# Mutating a nanobody against a pyrin domain-containing protein

The target was a pyrin domain-containing protein from Percomorphaceae.

Target sequence: LGSPDLVNILDDITDEEFKTFKWNLKNERFRDIEPIKVNQLSKAERCDAVDLMVQKYDMDGAVQVMESIFKKINRNDLACTSFNLFERLTFR

Starting nanobody, numbered sequentially along the chain: QVQLVESGGGVVQPGRSLRLSCAASGSIDDIRATGWYRQAPGKQRELVASINSLRDTTNYADSVKGRFTISRDNSKNTMYLQMNSLKPEDTAVYYCYAAVLVLEDDDNYYLERYWGQGTQVTVSS

The predicted pose of the binder on its target:
Amino acid sequence: LGSPDLVNILDDITDEEFKTFKWNLKNERFRDIEPIKVNQLSKAERCDAVDLMVQKYDMDGAVQVMESIFKKINRNDLACTSFNLFERLTFR
Amino acid sequence: QVQLVESGGGVVQPGRSLRLSCAASGSIDDIRATGWYRQAPGKQRELVASINSLRDTTNYADSVKGRFTISRDNSKNTMYLQMNSLKPEDTAVYYCYAAVLVLEDDDNYYLERYWGQGTQVTVSS
């Protein structure tokens, strides 16, 4: 379980939905962490967005942010998929 | 805020069964999911089984499907893990777990995992 799993989820949304996803991502306040900057997101493709999310929030946070954004854009099916990934993460 | 108390671990021979219990108390209304993780020596803690509190749907690790069954008694805030056909590779400390919503401010919240103390399950000849 890792970044490819998150990219696969983003492949299930349209380009218009992905634009909205990125808009939500630049405004996301997760655990008081500063959001991903607009200049990093402006030309980001799905794989780039996932890399930025994992780098900013780690894998656990990236999956939670993904779930949160999918709820906001009315893709509760993908929010549910994201929650399943959250539970399958491993910990030391 | 959430307290989890598990019981039922022990030493059993391969092929036998055990039933683990987990009682939840405290701020239980914020729980999104409950279930079990396990950690074998030298390995990472991994999901075994969980119940989503909103849908009563279950999530199982592939390694336990068909052998383990998770269930819940809503009247007692207690959940159970029935572990059948136990194998040596199931040997681990089993942790009761809850995924709990933490409200950071009016519009921003995240999930945290809460853990019980762990109960040892040893499957040995």

All structures here were computed rather than measured, so every effect on binding is a prediction.

## p.Asn108Gln/p.Tyr110Glu

In the binder's CDR3 loop, Asn108 hydrogen-bonded to the backbone of target Arg29, and Tyr110 lay against target Phe30 and Arg31. These mutations in the binding region were predicted to strongly disfavor binding, so the starting sequence remained the working design. The variant had no reliable pose. Glutamate might attract arginine, but it probably could not replace the broad packing surface of an aromatic ring.

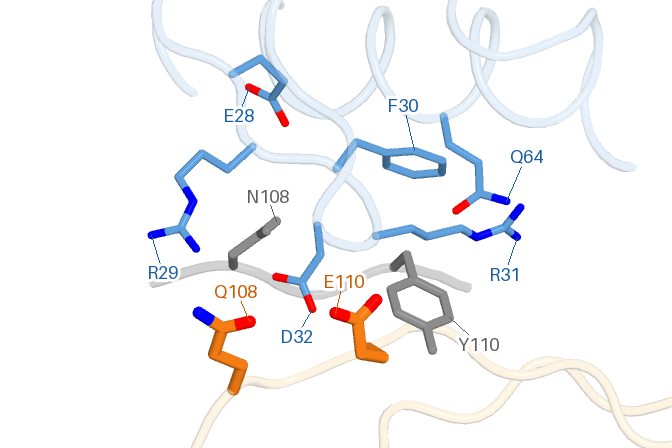
The p.Asn108Gln/p.Tyr110Glu mutations are overlaid on the earlier pose near target Arg29, Phe30 and Arg31, with old side chains gray, new ones orange and target residues blue. In every panel, a dashed line is a polar contact in that particular model; the text goes by what most predictions agree on, which may be fewer bonds.

## p.Asn52Met/p.Asn59His/p.Ala99Asn/p.Arg113Phe

Binder Asn52 and Ala99 grazed target Phe83, while Asn59 hydrogen-bonded to target Glu87 and Arg88. Binder Arg113 formed a salt bridge with target Asp60 and rested on Phe86 and Phe91. In the computational screen, this set was predicted to weaken binding greatly and was dropped. No dependable complex emerged. Phenylalanine cannot pair with a carboxylate as arginine does, one plausible cost among several.

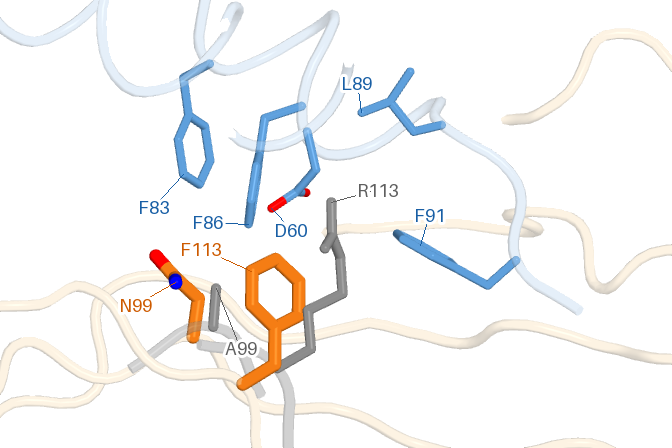
The p.Ala99Asn/p.Arg113Phe mutations are overlaid on the earlier pose near target Asp60, Phe83 and Phe86.

## p.Tyr97Phe/p.Asn108Ser/p.Leu111Ile/p.Arg113Asp

Within CDR3, Tyr97 hydrogen-bonded to target Glu87 and Leu111 covered target Phe83 and Phe86, while Asn108 and Arg113 held target Arg29 and Asp60, respectively. The combination was computed to be highly unfavorable for binding and was discarded. Its pose was uncertain, but aspartate at binder position 113 may have repelled target Asp60.

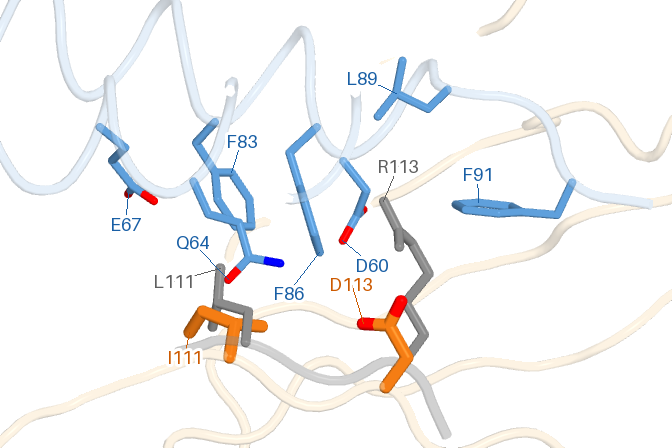
The p.Leu111Ile/p.Arg113Asp mutations are overlaid on the earlier pose near target Asp60, Phe83 and Phe86.

## p.Asn52Ile/p.Asn59Ser

In CDR2, Asn52 brushed target Phe83, and Asn59 bonded to target Glu87 and Arg88. The variant was expected to leave the binder far less able to bind and was set aside. It could not be placed reliably. Serine may have been too short to keep the hydrogen bonds, or branched isoleucine may have fitted poorly.

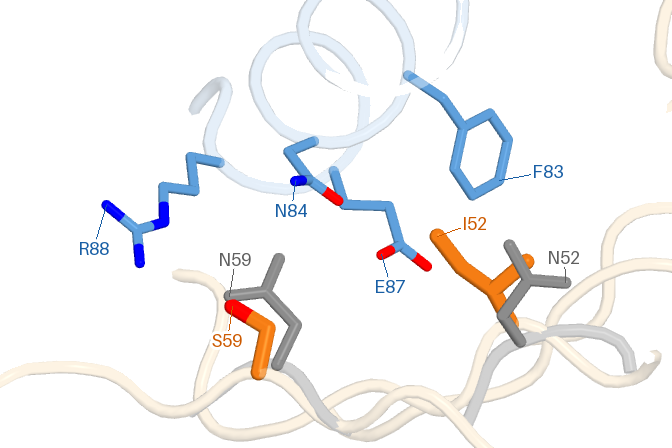
The p.Asn52Ile/p.Asn59Ser mutations are overlaid on the earlier pose near target Phe83, Glu87 and Arg88.

## p.Arg32Lys/p.Leu111Ser

Arg32 in CDR1 paired with target Glu67 and leaned on Phe83, close to the like-charged Lys71. Binder Leu111 covered target Phe83 and Phe86, with its backbone bonded to Gln64. The mutations were predicted to disfavor binding heavily and were not kept.

Binder Lys32 retained arginine's contacts, and Ser111 kept the backbone bond and target Phe86 but lost Phe83. Reduced hydrophobic cover on that ring was the likeliest cause, although lysine could have contributed.

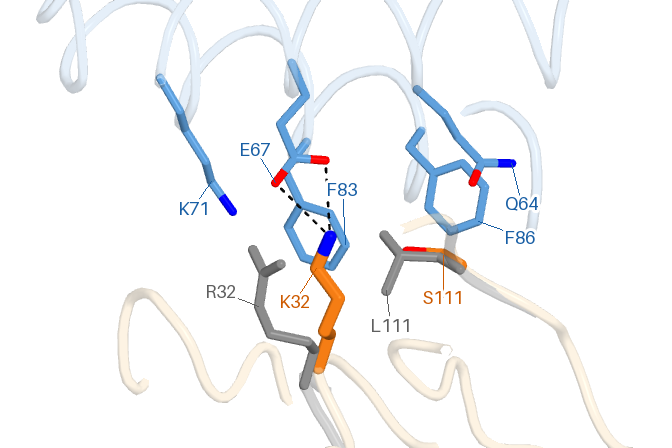
The p.Arg32Lys/p.Leu111Ser mutations appear with target Gln64, Glu67, Phe83 and Phe86.

## p.Ser50Thr/p.Tyr97Leu/p.Ala99Ile/p.Asn108Ile

Binder Ser50 in CDR2 and Tyr97 in CDR3 both hydrogen-bonded to target Glu87. The binder's small Ala99 scarcely reached target Phe83 and Phe86, and its Asn108 held target Arg29. In the screen, these mutations were predicted to strengthen binding, and the variant became the working design.

The pose shifted. Binder Ile99 now nestled against target Phe83, Phe86, Glu87 and Thr90, while Leu97 met target Thr90 and Phe91. Binder Thr50, Ala33 and Leu47 also gathered around target Phe91, whereas Ile108 had no steady partner. Target Glu87 gained a hydrogen bond from binder Asn52, and the framework's Tyr37 and Gln44 lost their hydrogen bonds to the target. Fuller nonpolar packing along this phenylalanine-rich helical stretch probably outweighed the lost polar contacts, though no single mutation could be credited.

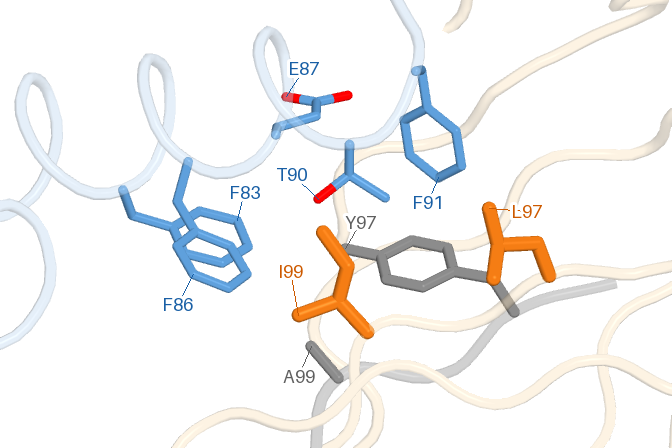
The p.Tyr97Leu/p.Ala99Ile mutations appear with target Phe83, Phe86, Glu87, Thr90 and Phe91.

## p.Arg32Leu/p.Thr50Ser/p.Glu104Lys/p.Arg113Trp

Binder Arg32, Glu104 and Arg113 formed salt bridges with target Glu67, Arg31 and Asp60, respectively, and Thr50 touched target Phe91. This set was modelled as very unfavorable for binding and was rejected. No convincing pose was found. None of the replacements could preserve those salt bridges, and their combined loss was a plausible cause.

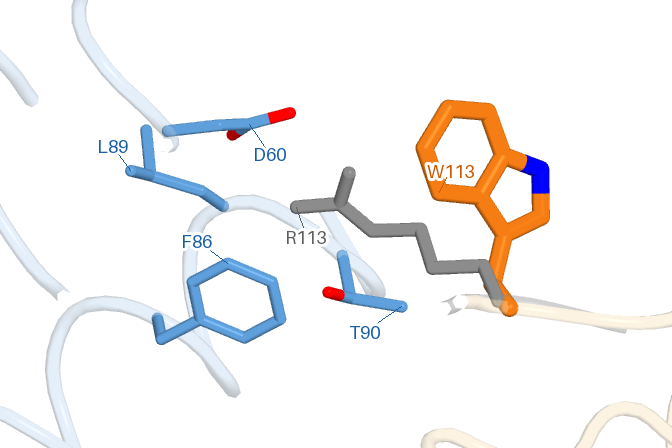
The p.Arg113Trp mutation is overlaid on the earlier pose near target Asp60, Phe86 and Thr90.

## p.Tyr110Gln/p.Arg113Met

Binder Tyr110 rested on target Arg31, while Arg113 paired with target Asp60, lay on Phe86 and hydrogen-bonded to Thr90. The variant was predicted to be much less able to bind and was dropped. Its placement was unresolved. Methionine offers a long, flexible chain without charge, and glutamine offers polarity without a ring, so each probably replaced only part of its predecessor's function.

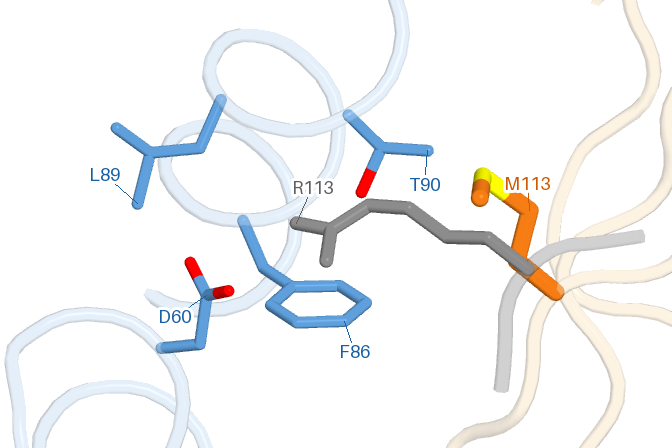
The p.Arg113Met mutation appears with target Asp60, Phe86 and Thr90.

## p.Ala33Gln/p.Thr34Glu/p.Leu54Ile/p.Leu111Arg

Binder Ala33, Leu54 and Leu111 all contacted target Phe83. In CDR1, Ala33 also met target Phe91, which Thr34 only skimmed. These mutations were computed to disfavor binding sharply and were not retained. No trustworthy pose resulted, but placing polar and charged groups against aromatic rings may have cost them water without supplying good partners.

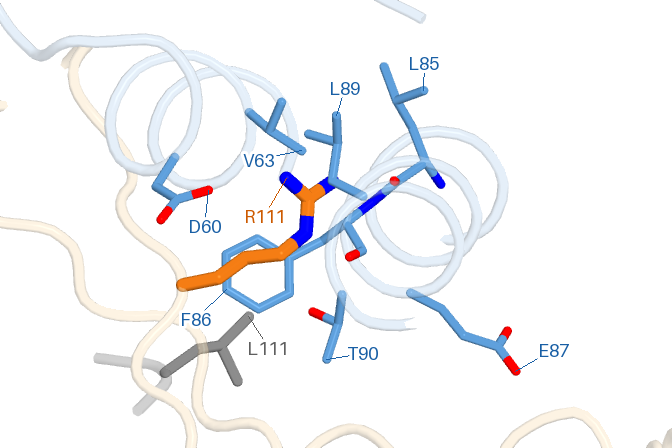
The p.Leu111Arg mutation is overlaid on the earlier pose near target Asp60, Val63 and Phe86.

## p.Arg32Asn/p.Gly35Ser

In CDR1, Arg32 bridged to target Glu67, and Gly35 lay at the edge of target Phe91. The screen predicted much weaker binding, and the working design stood. The complex could not be modelled with confidence. Short, neutral asparagine would forfeit the salt bridge, and serine may have crowded a space suited to glycine.

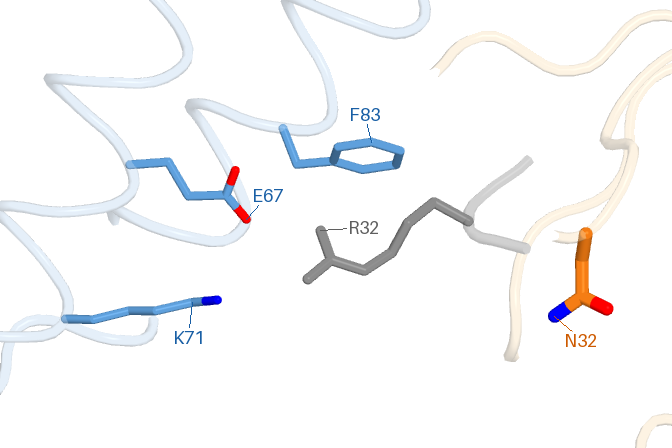
The p.Arg32Asn mutation is overlaid on the earlier pose near target Glu67, Lys71 and Phe83.

## p.Leu54Arg/p.Glu104Arg

Leu54 in CDR2 lay against target Phe83, and Glu104 in CDR3 formed a salt bridge with target Arg31. The pair was predicted to be favorable for binding and was carried into the working design.

Binder Arg54 only grazed target Cys80, and Arg104 had no steady contact, so their own contacts did not explain the gain. Elsewhere, binder Asp107 gained a salt bridge with target Arg29, Ile108 settled against that same arginine, and Tyr110 regained target Phe30. Binder Arg55 lost its contact with target Cys80. The benefit may have been indirect, with CDR3 seating better against the target's loop.

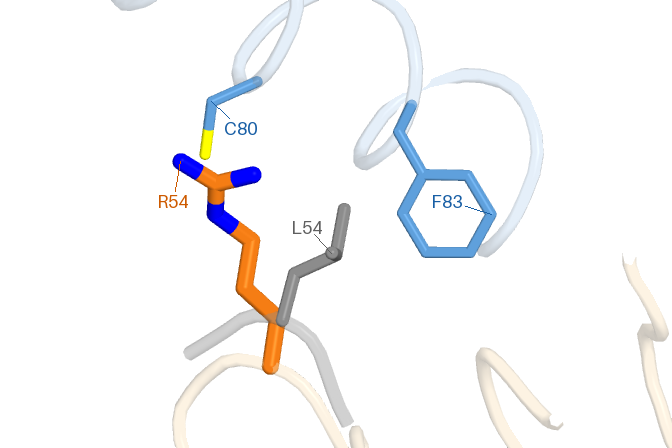
The p.Leu54Arg mutation appears with target Cys80 and Phe83.

## p.Gly35Asp/p.Arg54Phe/p.Asp105Glu/p.Arg113Thr

Binder Gly35, Arg54 and Asp105 made glancing contact with target Phe91, Cys80 and Arg29, respectively, whereas Arg113 engaged target Asp60, Phe86 and Thr90. The variant was expected to be far less able to bind and was discarded. It lacked a credible pose. Threonine could not supply the salt bridge, and aspartate probably suited the surroundings of target Phe91 poorly.

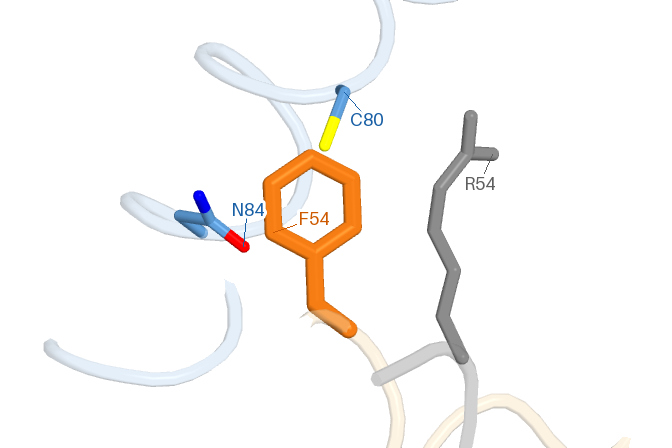
The p.Arg54Phe mutation is overlaid on the earlier pose near target Cys80 and Asn84.

## p.Ala33Ser/p.Thr50Asn/p.Leu111Gly/p.Arg113Lys

Binder Ala33 and Thr50 flanked target Phe91, Leu111 covered target Gln64, Phe83 and Phe86, and Arg113 bonded to target Asp60 and Thr90. These interface mutations were predicted to strongly disfavor binding and were not adopted.

Binder Ser33 and Asn50 still touched target Phe91, and Lys113 kept the salt bridge but not the hydrogen bond to target Thr90. Binder Gly111 surrendered nearly all of leucine's contacts, while Arg32 and Asp107 lost their salt bridges. New polar contacts, including binder Ser33 with target Glu87 and binder Glu112 with target Arg31, apparently could not compensate.

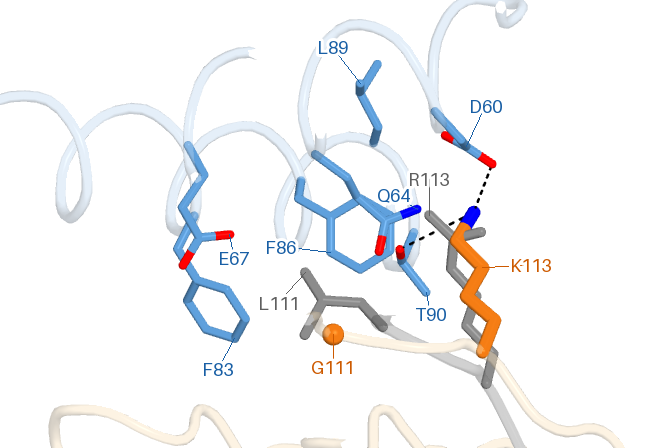
The p.Leu111Gly/p.Arg113Lys mutations appear with target Asp60, Gln64, Phe83, Phe86 and Thr90.

## p.Thr50Ala/p.Asn52Gly/p.Tyr110Ala/p.Leu111Gly

In CDR2, Thr50 met target Phe91 and Asn52 bonded to target Glu87. In CDR3, Tyr110 lay along target Phe30 and Arg31, and Leu111 along target Phe83 and Phe86. In the screen, the set was predicted to weaken binding severely and was dropped. No clear pose remained, probably because every mutation shortened a contacting side chain, and the glycines may also have loosened the loops.

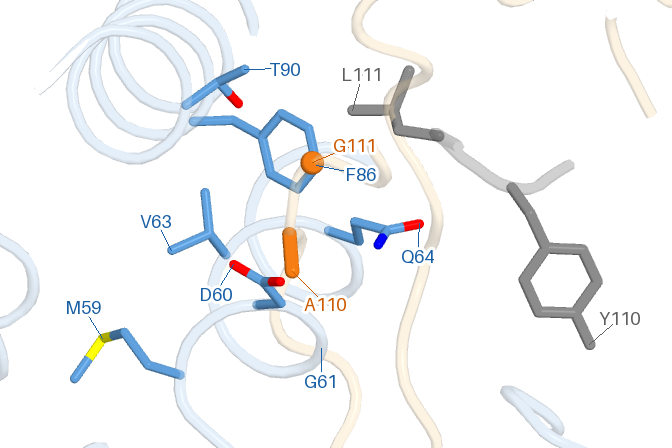
The p.Tyr110Ala/p.Leu111Gly mutations are overlaid on the earlier pose near target Asp60, Gln64 and Phe86.

## p.Asn52Phe/p.Arg54Lys/p.Asp105Leu/p.Tyr110Arg

Binder Asn52 hydrogen-bonded to target Glu87, and Tyr110 to the backbone of target Arg31, while binder Arg54 and Asp105 were peripheral. The combination was computed to be highly unfavorable for binding and was rejected. Its geometry was uncertain. Phenylalanine could not donate asparagine's hydrogen bond, and binder Arg110 may have been repelled by target Arg31.

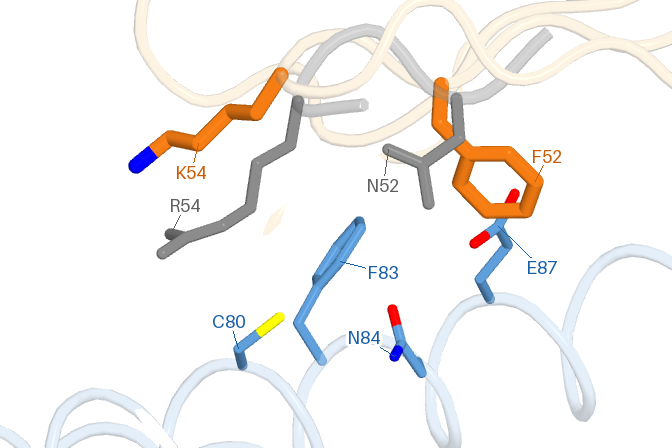
The p.Asn52Phe/p.Arg54Lys mutations are overlaid on the earlier pose near target Cys80, Phe83 and Glu87.

## p.Thr34Arg/p.Gly35Asp/p.Ile99Ala/p.Asp107Tyr

Binder Thr34 and Gly35 bordered target Phe91, Ile99 sat against target Phe83 and Phe86, and Asp107 paired with target Arg29. The variant was predicted to leave the binder much less able to bind and was set aside. No reliable complex was obtained. Returning to alanine probably reopened a gap against the helix, compounded by the lost salt bridge and new charges beside an aromatic ring.

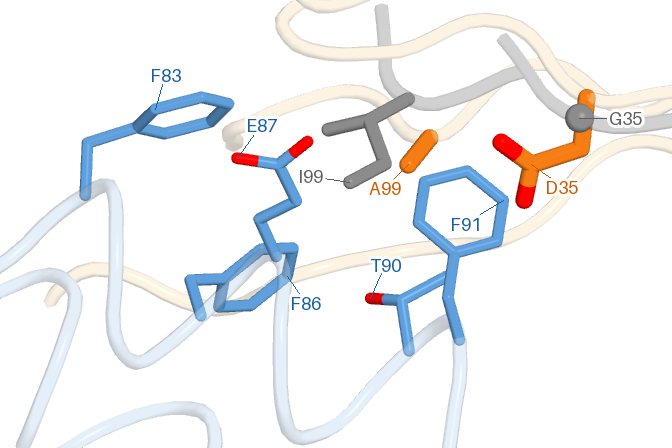
The p.Gly35Asp/p.Ile99Ala mutations are overlaid on the earlier pose near target Phe83, Phe86 and Phe91.

## p.Thr34Val/p.Arg54Ile/p.Ile99Asn/p.Tyr110Met

Binder Thr34 and Arg54 touched the target only lightly, whereas Ile99 pressed on its aromatic helix and Tyr110 on its Phe30 and Arg31. These mutations were predicted to disfavor binding greatly and were not kept. The pose was again doubtful. Asparagine approaches isoleucine in size, but its amide probably suited the nonpolar site poorly, and losing the tyrosine ring may have added to the cost.

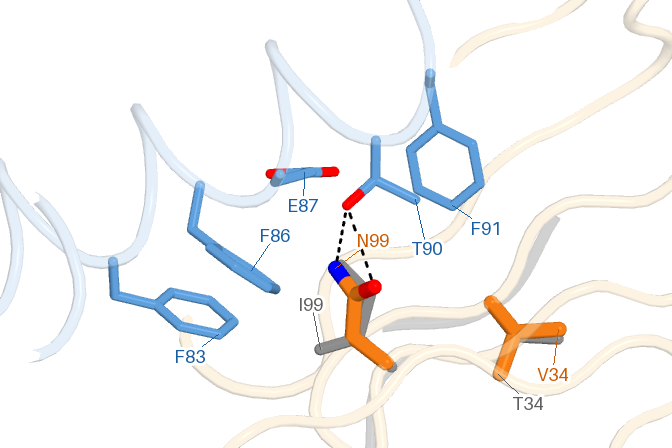
The p.Thr34Val/p.Ile99Asn mutations appear with target Phe83, Phe86 and Phe91.

## The resulting design and the target's preferences

The best design carried p.Ser50Thr/p.Leu54Arg/p.Tyr97Leu/p.Ala99Ile/p.Glu104Arg/p.Asn108Ile. It had a confidently modelled interface and was predicted to bind far better than the starting nanobody.

Final sequence: QVQLVESGGGVVQPGRSLRLSCAASGSIDDIRATGWYRQAPGKQRELVATINSRRDTTNYADSVKGRFTISRDNSKNTMYLQMNSLKPEDTAVYYCLAIVLVLRDDDIYYLERYWGQGTQVTVSS

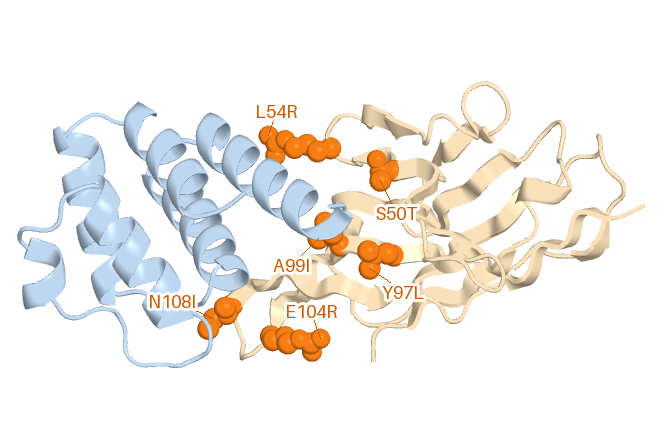
The whole final complex shows the target in pale blue and the binder in pale orange, with side chains that differ from the start as orange spheres.

The predictions favored nonpolar cover for target Phe83, Phe86, Thr90 and Phe91. The binder's aliphatic Leu97, Ile99 and Leu111 supplied it, with Ala33, Tyr37, Leu47 and Thr50 surrounding the last ring. Around this core, the models favored binder arginines at 32 and 113 for target Glu67 and Asp60, a hydrogen-bond donor at binder position 52 for target Glu87, and binder Asp107 and aromatic Tyr110 for the target loop from Arg29 to Arg31.

The predictions argued against small or polar residues at binder positions 99 and 111, added charge beside target Phe91, and replacement of binder Arg32, Asn52, Tyr110 or Arg113. These remained inferences, because every variant combined mutations. Not every polar contact needed preserving: both predicted gains gave some up while improving packing on the target's helix or loop.